Substitutions in a minibinder against a DUF5655 domain-containing protein

The target was a DUF5655 domain-containing protein from Acidobacteriota, and the sequence used may be one domain of it. Its site was a surface of beta strands and adjoining loops, which the 73-residue binder met mainly through two helices.

Target sequence: MSHHIMNTNGHSVGEHFENREPVVKEIYKAIVRTAKKLGPVQQDPKKTSIHLVRKTAFAGIATRKTGLILTLKSDSDVVNKRIARREQASAHRWHLEIKLDAPNQVDQEIAAWLEKAYQLAG

Starting binder sequence: QEKELTPFQQFMLKKIEKYMDSDVEELVDYLEYSYGPSGDPEEKKLVKKVIKYLRKNPKATMREIRRFLEEQQ

Backbone model:
Amino acid sequence: MSHHIMNTNGHSVGEHFENREPVVKEIYKAIVRTAKKLGPVQQDPKKTSIHLVRKTAFAGIATRKTGLILTLKSDSDVVNKRIARREQASAHRWHLEIKLDAPNQVDQEIAAWLEKAYQLAG
Amino acid sequence: QEKELTPFQQFMLKKIEKYMDSDVEELVDYLEYSYGPSGDPEEKKLVKKVIKYLRKNPKATMREIRRFLEEQQ
């Protein structure tokens, strides 16, 4: 879906896919489908990223020309070859950055990390 | 170093440093993502003050930002 009700800052989901390869949108759709299996998800497009929100944001998506960066909240420091960057945001929260460039990369491992992030947001 | 800053302020300062070369709204988006509508009320207050400061001072140096954080204690 290229456009929903714009947020208070006038941004849309669709604008994040302008000047991006078509595959980027397919990756995003796969992430959203996976997350929605867990429960209600609000898509909150900001200027530079899209936040996926339960009661609080649990995932962030920053699009790039040929892929996207999925950022997930975690309550632990997770070491995994697919996590390109780990950042401690506060005493009890880490942000895990995963680079994705194909929809089939949204697999059971990503789903498990999404589920953990979704539970922390509830 | 950051001996006078609280641990929370230290985490924020590190995040701000990583985004210093970015558009100020990219930094704001990431701070909102990181410290959004839930959490400790005092931390939420500080985040709002930091965001307001950054928008008013988009060319602030790391030294100026650290000083601002120290002044909020």

None of these binders was made or assayed; all structures and binding effects are predictions. Each variant was built from the current lead, the best design up to that point, and compared with it. Every substitution was in the binder.

The first variant had phenylalanine in place of Tyr33, on the second helix. The tyrosine lay against target His51, Ala57, Ala59, Gly60, Thr71, Lys73 and His95, and hydrogen-bonded to the backbone of Gly60 and Thr71. Predicted affinity increased, and this variant became the current lead. Phenylalanine lost those bonds but kept the packing and a main-chain bond to target Lys73, and also reached target Phe58. The ring therefore seemed more important than the hydroxyl.

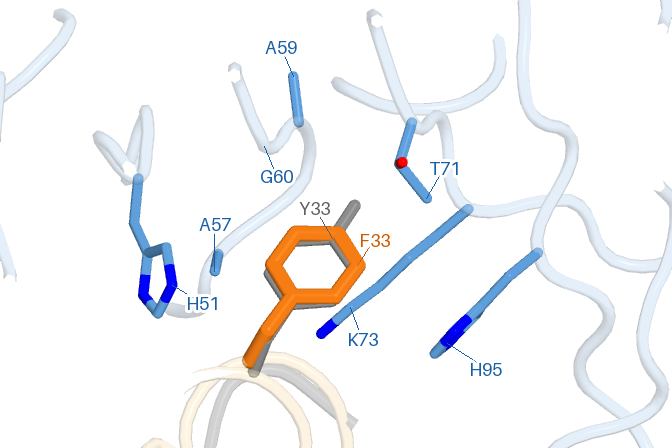
Phenylalanine (orange) in place of Tyr33 (gray), with target residues including His51, Gly60 and Thr71 in blue. In every panel, a dashed line is a polar contact in that particular model; the text follows the consensus of the predictions, so the two can differ.

Next came arginine in place of Glu25, a second-helix residue resting on target Lys47. This was predicted to destabilize the complex and was set aside. Arginine still touched the lysine, probably at the cost of repulsion between their positive charges.

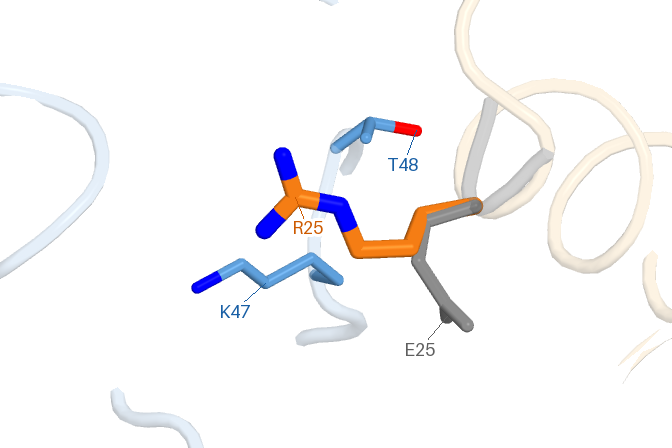
Arginine in place of Glu25, beside target Lys47 and Thr48.

On the first helix, histidine was put in place of Lys15, which formed a salt bridge with target Glu87. Predicted affinity was about the same, so the lead stood. Histidine hydrogen-bonded to that glutamate and touched target Ala89, which may have compensated for the lost charge pair.

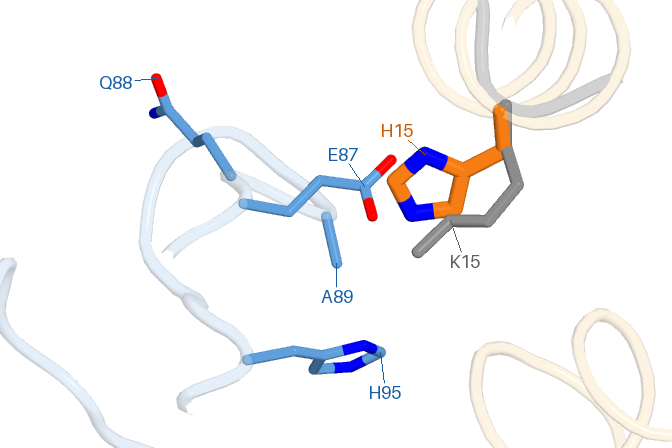
Histidine in place of Lys15, with target Glu87, Ala89 and His95.

Another variant carried aspartate in place of Pro37, a loop residue lying against target Thr56. It was predicted to bind far more tightly and became the current lead. Aspartate kept that contact and hydrogen-bonded to the backbone of target Ala57, something proline's side chain cannot do. This likely anchored the loop, though binder Lys18 and Tyr19 also gained contacts with target Arg85.

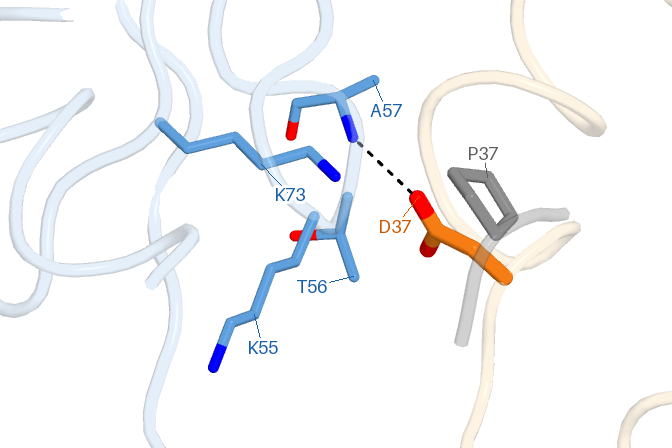
Aspartate in place of Pro37, near target Thr56 and Ala57.

Aspartate was then tried in place of Glu26, which reached from the second helix to touch target Thr48 and pair with target Arg64. Predicted affinity decreased. The shorter acid hydrogen-bonded to the threonine but lost the salt bridge, suggesting that reach mattered as well as charge.

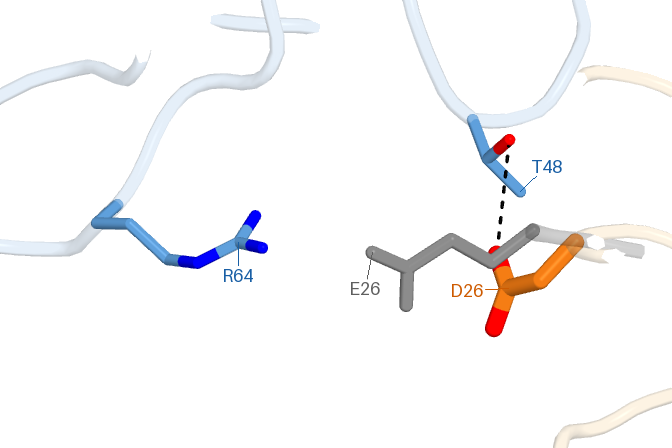
Aspartate in place of Glu26, with target Thr48 and Arg64.

Isoleucine in place of Glu25 again changed the neighbor of target Lys47. The variant was inferior by the score. Isoleucine still lay against the lysine, as arginine had, so packing alone apparently could not replace a negative charge near this basic loop.

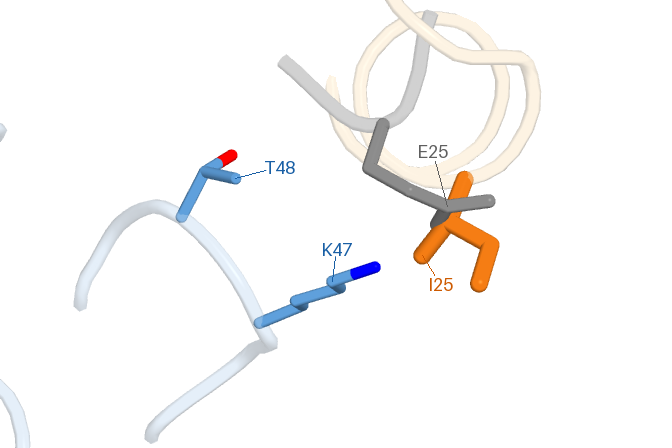
Isoleucine in place of Glu25, beside target Lys47 and Thr48.

One variant combined leucine in place of Phe33, the ring on the target's strands, with glutamate in place of Asp37, the partner of target Thr56 and Ala57. The pair was predicted to be severely damaging. Leucine lost touch with target Ala57, Phe58 and Ala59, while glutamate retained the backbone bond. Reduced packing was a plausible cause, but the two effects could not be separated.

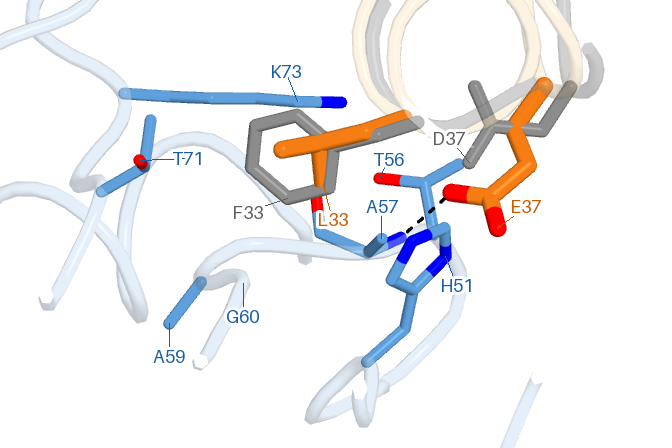
Leucine in place of Phe33 and glutamate in place of Asp37, with target His51, Thr56, Ala57 and Ala59.

Arginine was put in place of Asp29, on the second helix. The aspartate touched target Lys46 and hydrogen-bonded to the Thr48 side chain and the backbone from Lys47 to Ser49 in the same loop. Predicted affinity decreased sharply. Arginine lay against target Thr48, Ser49 and Ala62 without those bonds and approached target Arg64. Both the lost bonding and charge repulsion probably contributed.

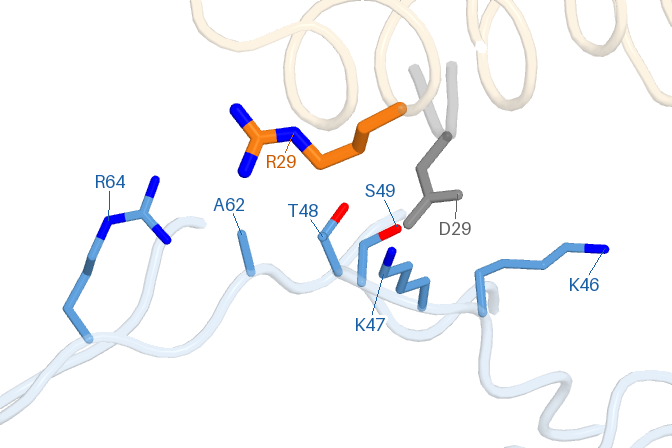
Arginine in place of Asp29, with target Thr48, Ser49, Ala62 and Arg64.

Glycine in place of Lys15, then bonded to target Glu87 and His95, was paired with tryptophan in place of Phe33, the ring on the strands. This variant was predicted to bind far more weakly. Glycine made no lasting contact, whereas tryptophan kept the ring's neighbors and added a hydrogen bond to target His95. The lost salt bridge, glycine's tendency to loosen helices and tryptophan's bulk were all possible causes.

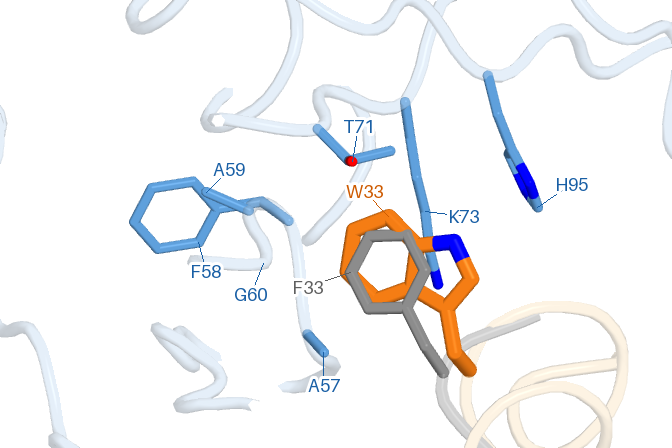
Tryptophan in place of Phe33, among target Phe58, Thr71, Lys73 and His95.

Serine in place of Asp29 altered the residue bonded to the target loop from Lys47 to Ser49. It was predicted to destabilize the complex. Serine kept only the contact with target Lys46, and its short, neutral side chain was presumably a poor substitute for a carboxylate.

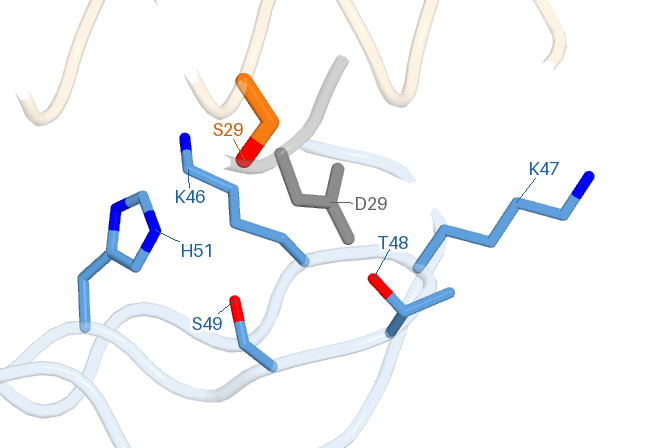
Serine in place of Asp29, with target Lys46, Lys47, Thr48 and Ser49.

Tryptophan was also tried in place of Asp29, facing the same loop. Predicted affinity decreased greatly. The ring touched target Lys46 and hydrogen-bonded to target Ser49, but the backbone bonds were gone. As with arginine and serine, the loop appeared to prefer a compact acid able to accept hydrogen bonds.

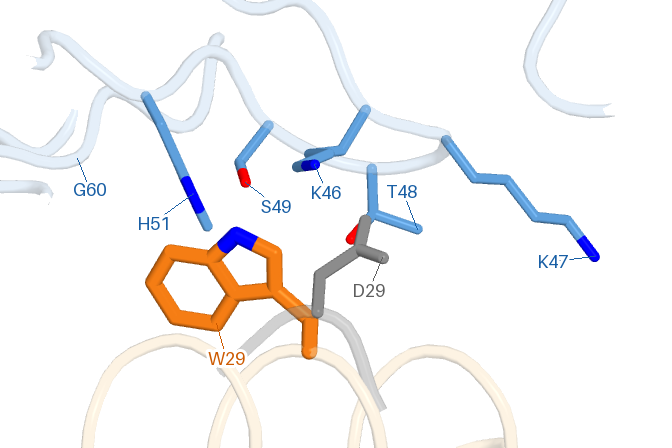
Tryptophan in place of Asp29, near target Lys46, Ser49 and His51.

The next variant had serine in place of Lys18, on the first helix, and arginine in place of Tyr30, on the second. The lysine paired with target Glu87 and bonded to target Arg85 and Arg86, with its charge close to that of Arg85. The tyrosine touched target Thr71 and hydrogen-bonded to target His95. Together the substitutions were predicted to stabilize the complex, and both entered the current lead. Serine hydrogen-bonded to target Glu87, arginine only grazed target Thr71, and binder Asp29 gained bonds to target Ser49 and His51. Relief of repulsion or better seating of the aspartate may have helped, but neither substitution could be credited alone.

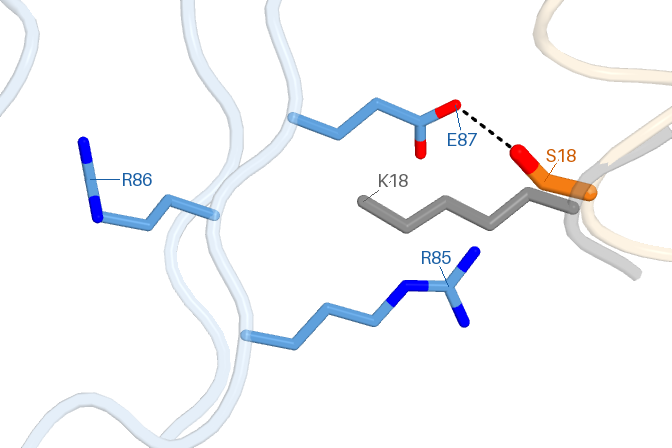
Serine in place of Lys18, with target Arg85, Arg86 and Glu87.

Serine in place of Asp29, now bonded to target Thr48, Ser49 and His51, was combined with aspartate in place of Phe33, which covered the adjacent strands. The variant was far inferior by the score. No reliable bound arrangement emerged, so new contacts could not be assigned. Removing the polar anchor and the ring together plausibly left too little to position the helix.

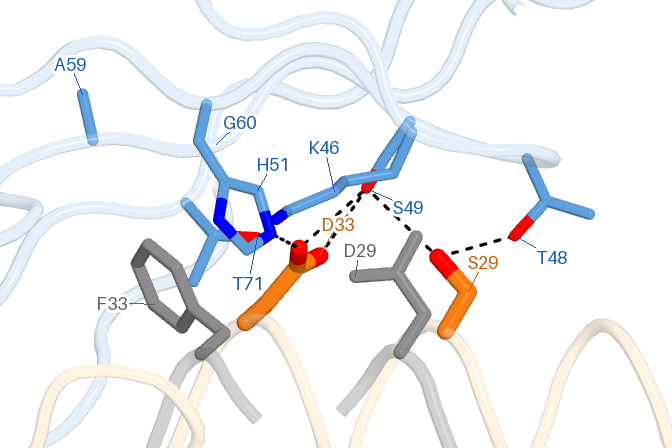
Aspartate in place of Phe33 and serine in place of Asp29, with target Thr48, Ser49, His51 and Gly60.

Another pairing put serine in place of Arg30, which brushed target Thr71, and asparagine in place of Phe33, with its broad contact on the strands. This was predicted to be highly damaging, and again the binder could not be placed with confidence. Loss of the ring seemed the likelier cause, although the variant did not isolate it.

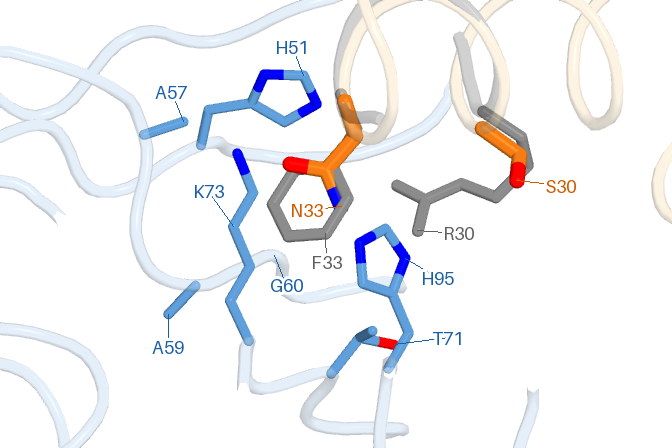
Asparagine in place of Phe33 and serine in place of Arg30, with target His51, Thr71 and His95.

Threonine in place of Glu26, by now only skimming target Thr48, came with asparagine in place of Asp37, which bonded to the backbone of target Ala57. The variant was predicted to bind more weakly. Threonine's contact was similarly faint, while asparagine stayed against target Thr56 but lost the backbone bond. That loss may explain the result, though each substitution also removed a negative charge.

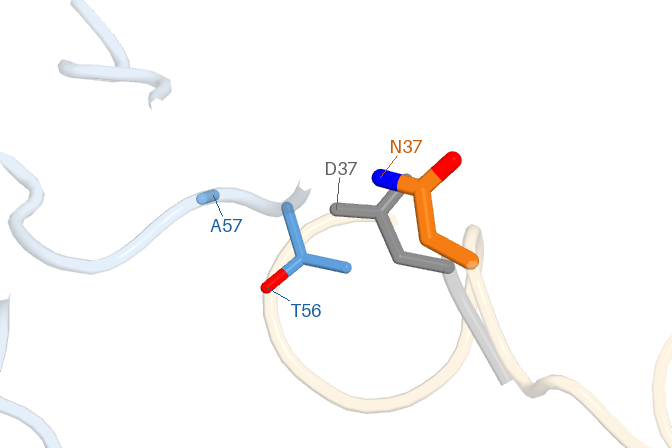
Asparagine in place of Asp37, beside target Thr56 and Ala57.

Leucine was put in place of Phe11, a first-helix residue spread across target Gln88, Ala89, Ser90 and Ala91. Predicted affinity decreased. Of these, leucine reached only Ser90, and binder Tyr35 no longer rested on target Ala89. A broad, flat ring probably covered this stretch better than a branched chain.

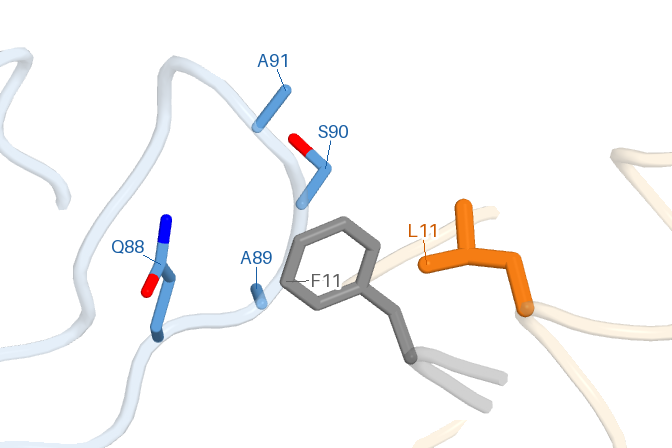
Leucine in place of Phe11, with target Gln88, Ala89, Ser90 and Ala91.

Tryptophan in place of Phe33, the ring amid target His51, Thr71 and His95, was then tried alone. It was predicted to destabilize the complex. The larger ring reached target Leu72 and bonded to the backbone of target Ala59, but left target Ala57 and Phe58, suggesting a poorer fit. The penalty was milder than when glycine at position 15 accompanied it, hinting that glycine had added harm, although the leads differed.

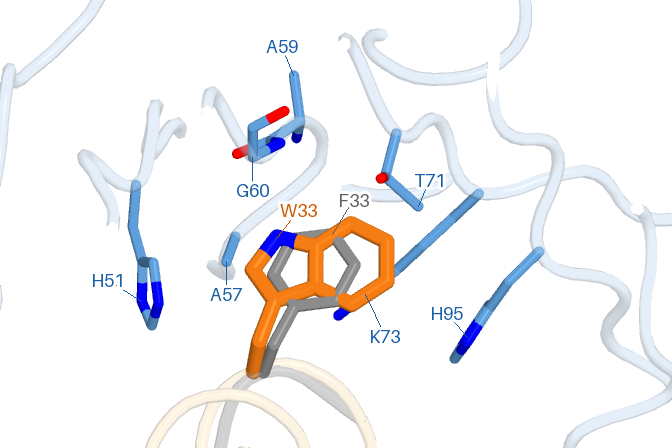
Tryptophan in place of Phe33, with target His51, Ala57, Ala59 and Thr71.

Tyrosine in place of Phe33 returned the starting residue to the same strand contacts. It was predicted to be tolerated, with little change, and the lead stood. Tyrosine kept most of the packing and hydrogen-bonded to the backbone of target Phe58 and Thr71. Phenylalanine's earlier advantage thus seemed to depend on the rest of the binder, in a way the contacts did not explain.

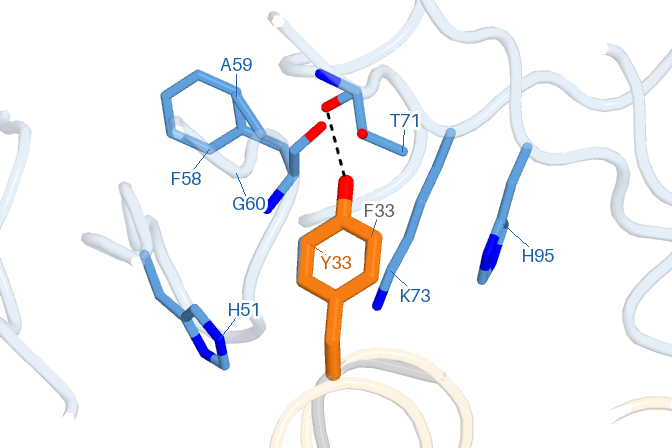
Tyrosine in place of Phe33, among target His51, Phe58, Gly60 and Thr71.

The best design overall carried serine in place of Lys18, arginine in place of Tyr30, phenylalanine in place of Tyr33 and aspartate in place of Pro37. It was predicted to bind far more tightly than the start, with a confidently modelled interface.

Final binder sequence: QEKELTPFQQFMLKKIESYMDSDVEELVDRLEFSYGDSGDPEEKKLVKKVIKYLRKNPKATMREIRRFLEEQQ

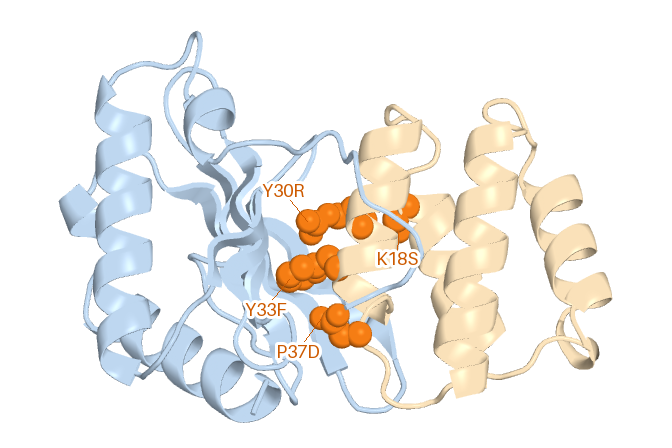
The whole final complex, with the target in pale blue, the binder in pale orange and the side chains that differ from the start as orange spheres.

For this target, the predictions favored phenylalanine or tyrosine at binder position 33 to cover the strands, flanked by aspartate at 29 to bond with the target's Thr48 and Ser49 and aspartate at 37 to bond with its Ala57 backbone. They also favored phenylalanine at 11 across target Gln88 to Ala91, glutamate at 25 near target Lys47, and glutamate over aspartate at 26. Lysine or histidine served at 15 opposite target Glu87, while serine at 18 and arginine at 30 were supported only as a pair. The predictions argued against replacing the acids at 25 and 29, particularly with a positive charge near the target's basic residues, and against leucine at 11 or tryptophan at 33. Nonaromatic residues at 33 and glycine at 15 also looked unfavorable, though they were seen only alongside other substitutions.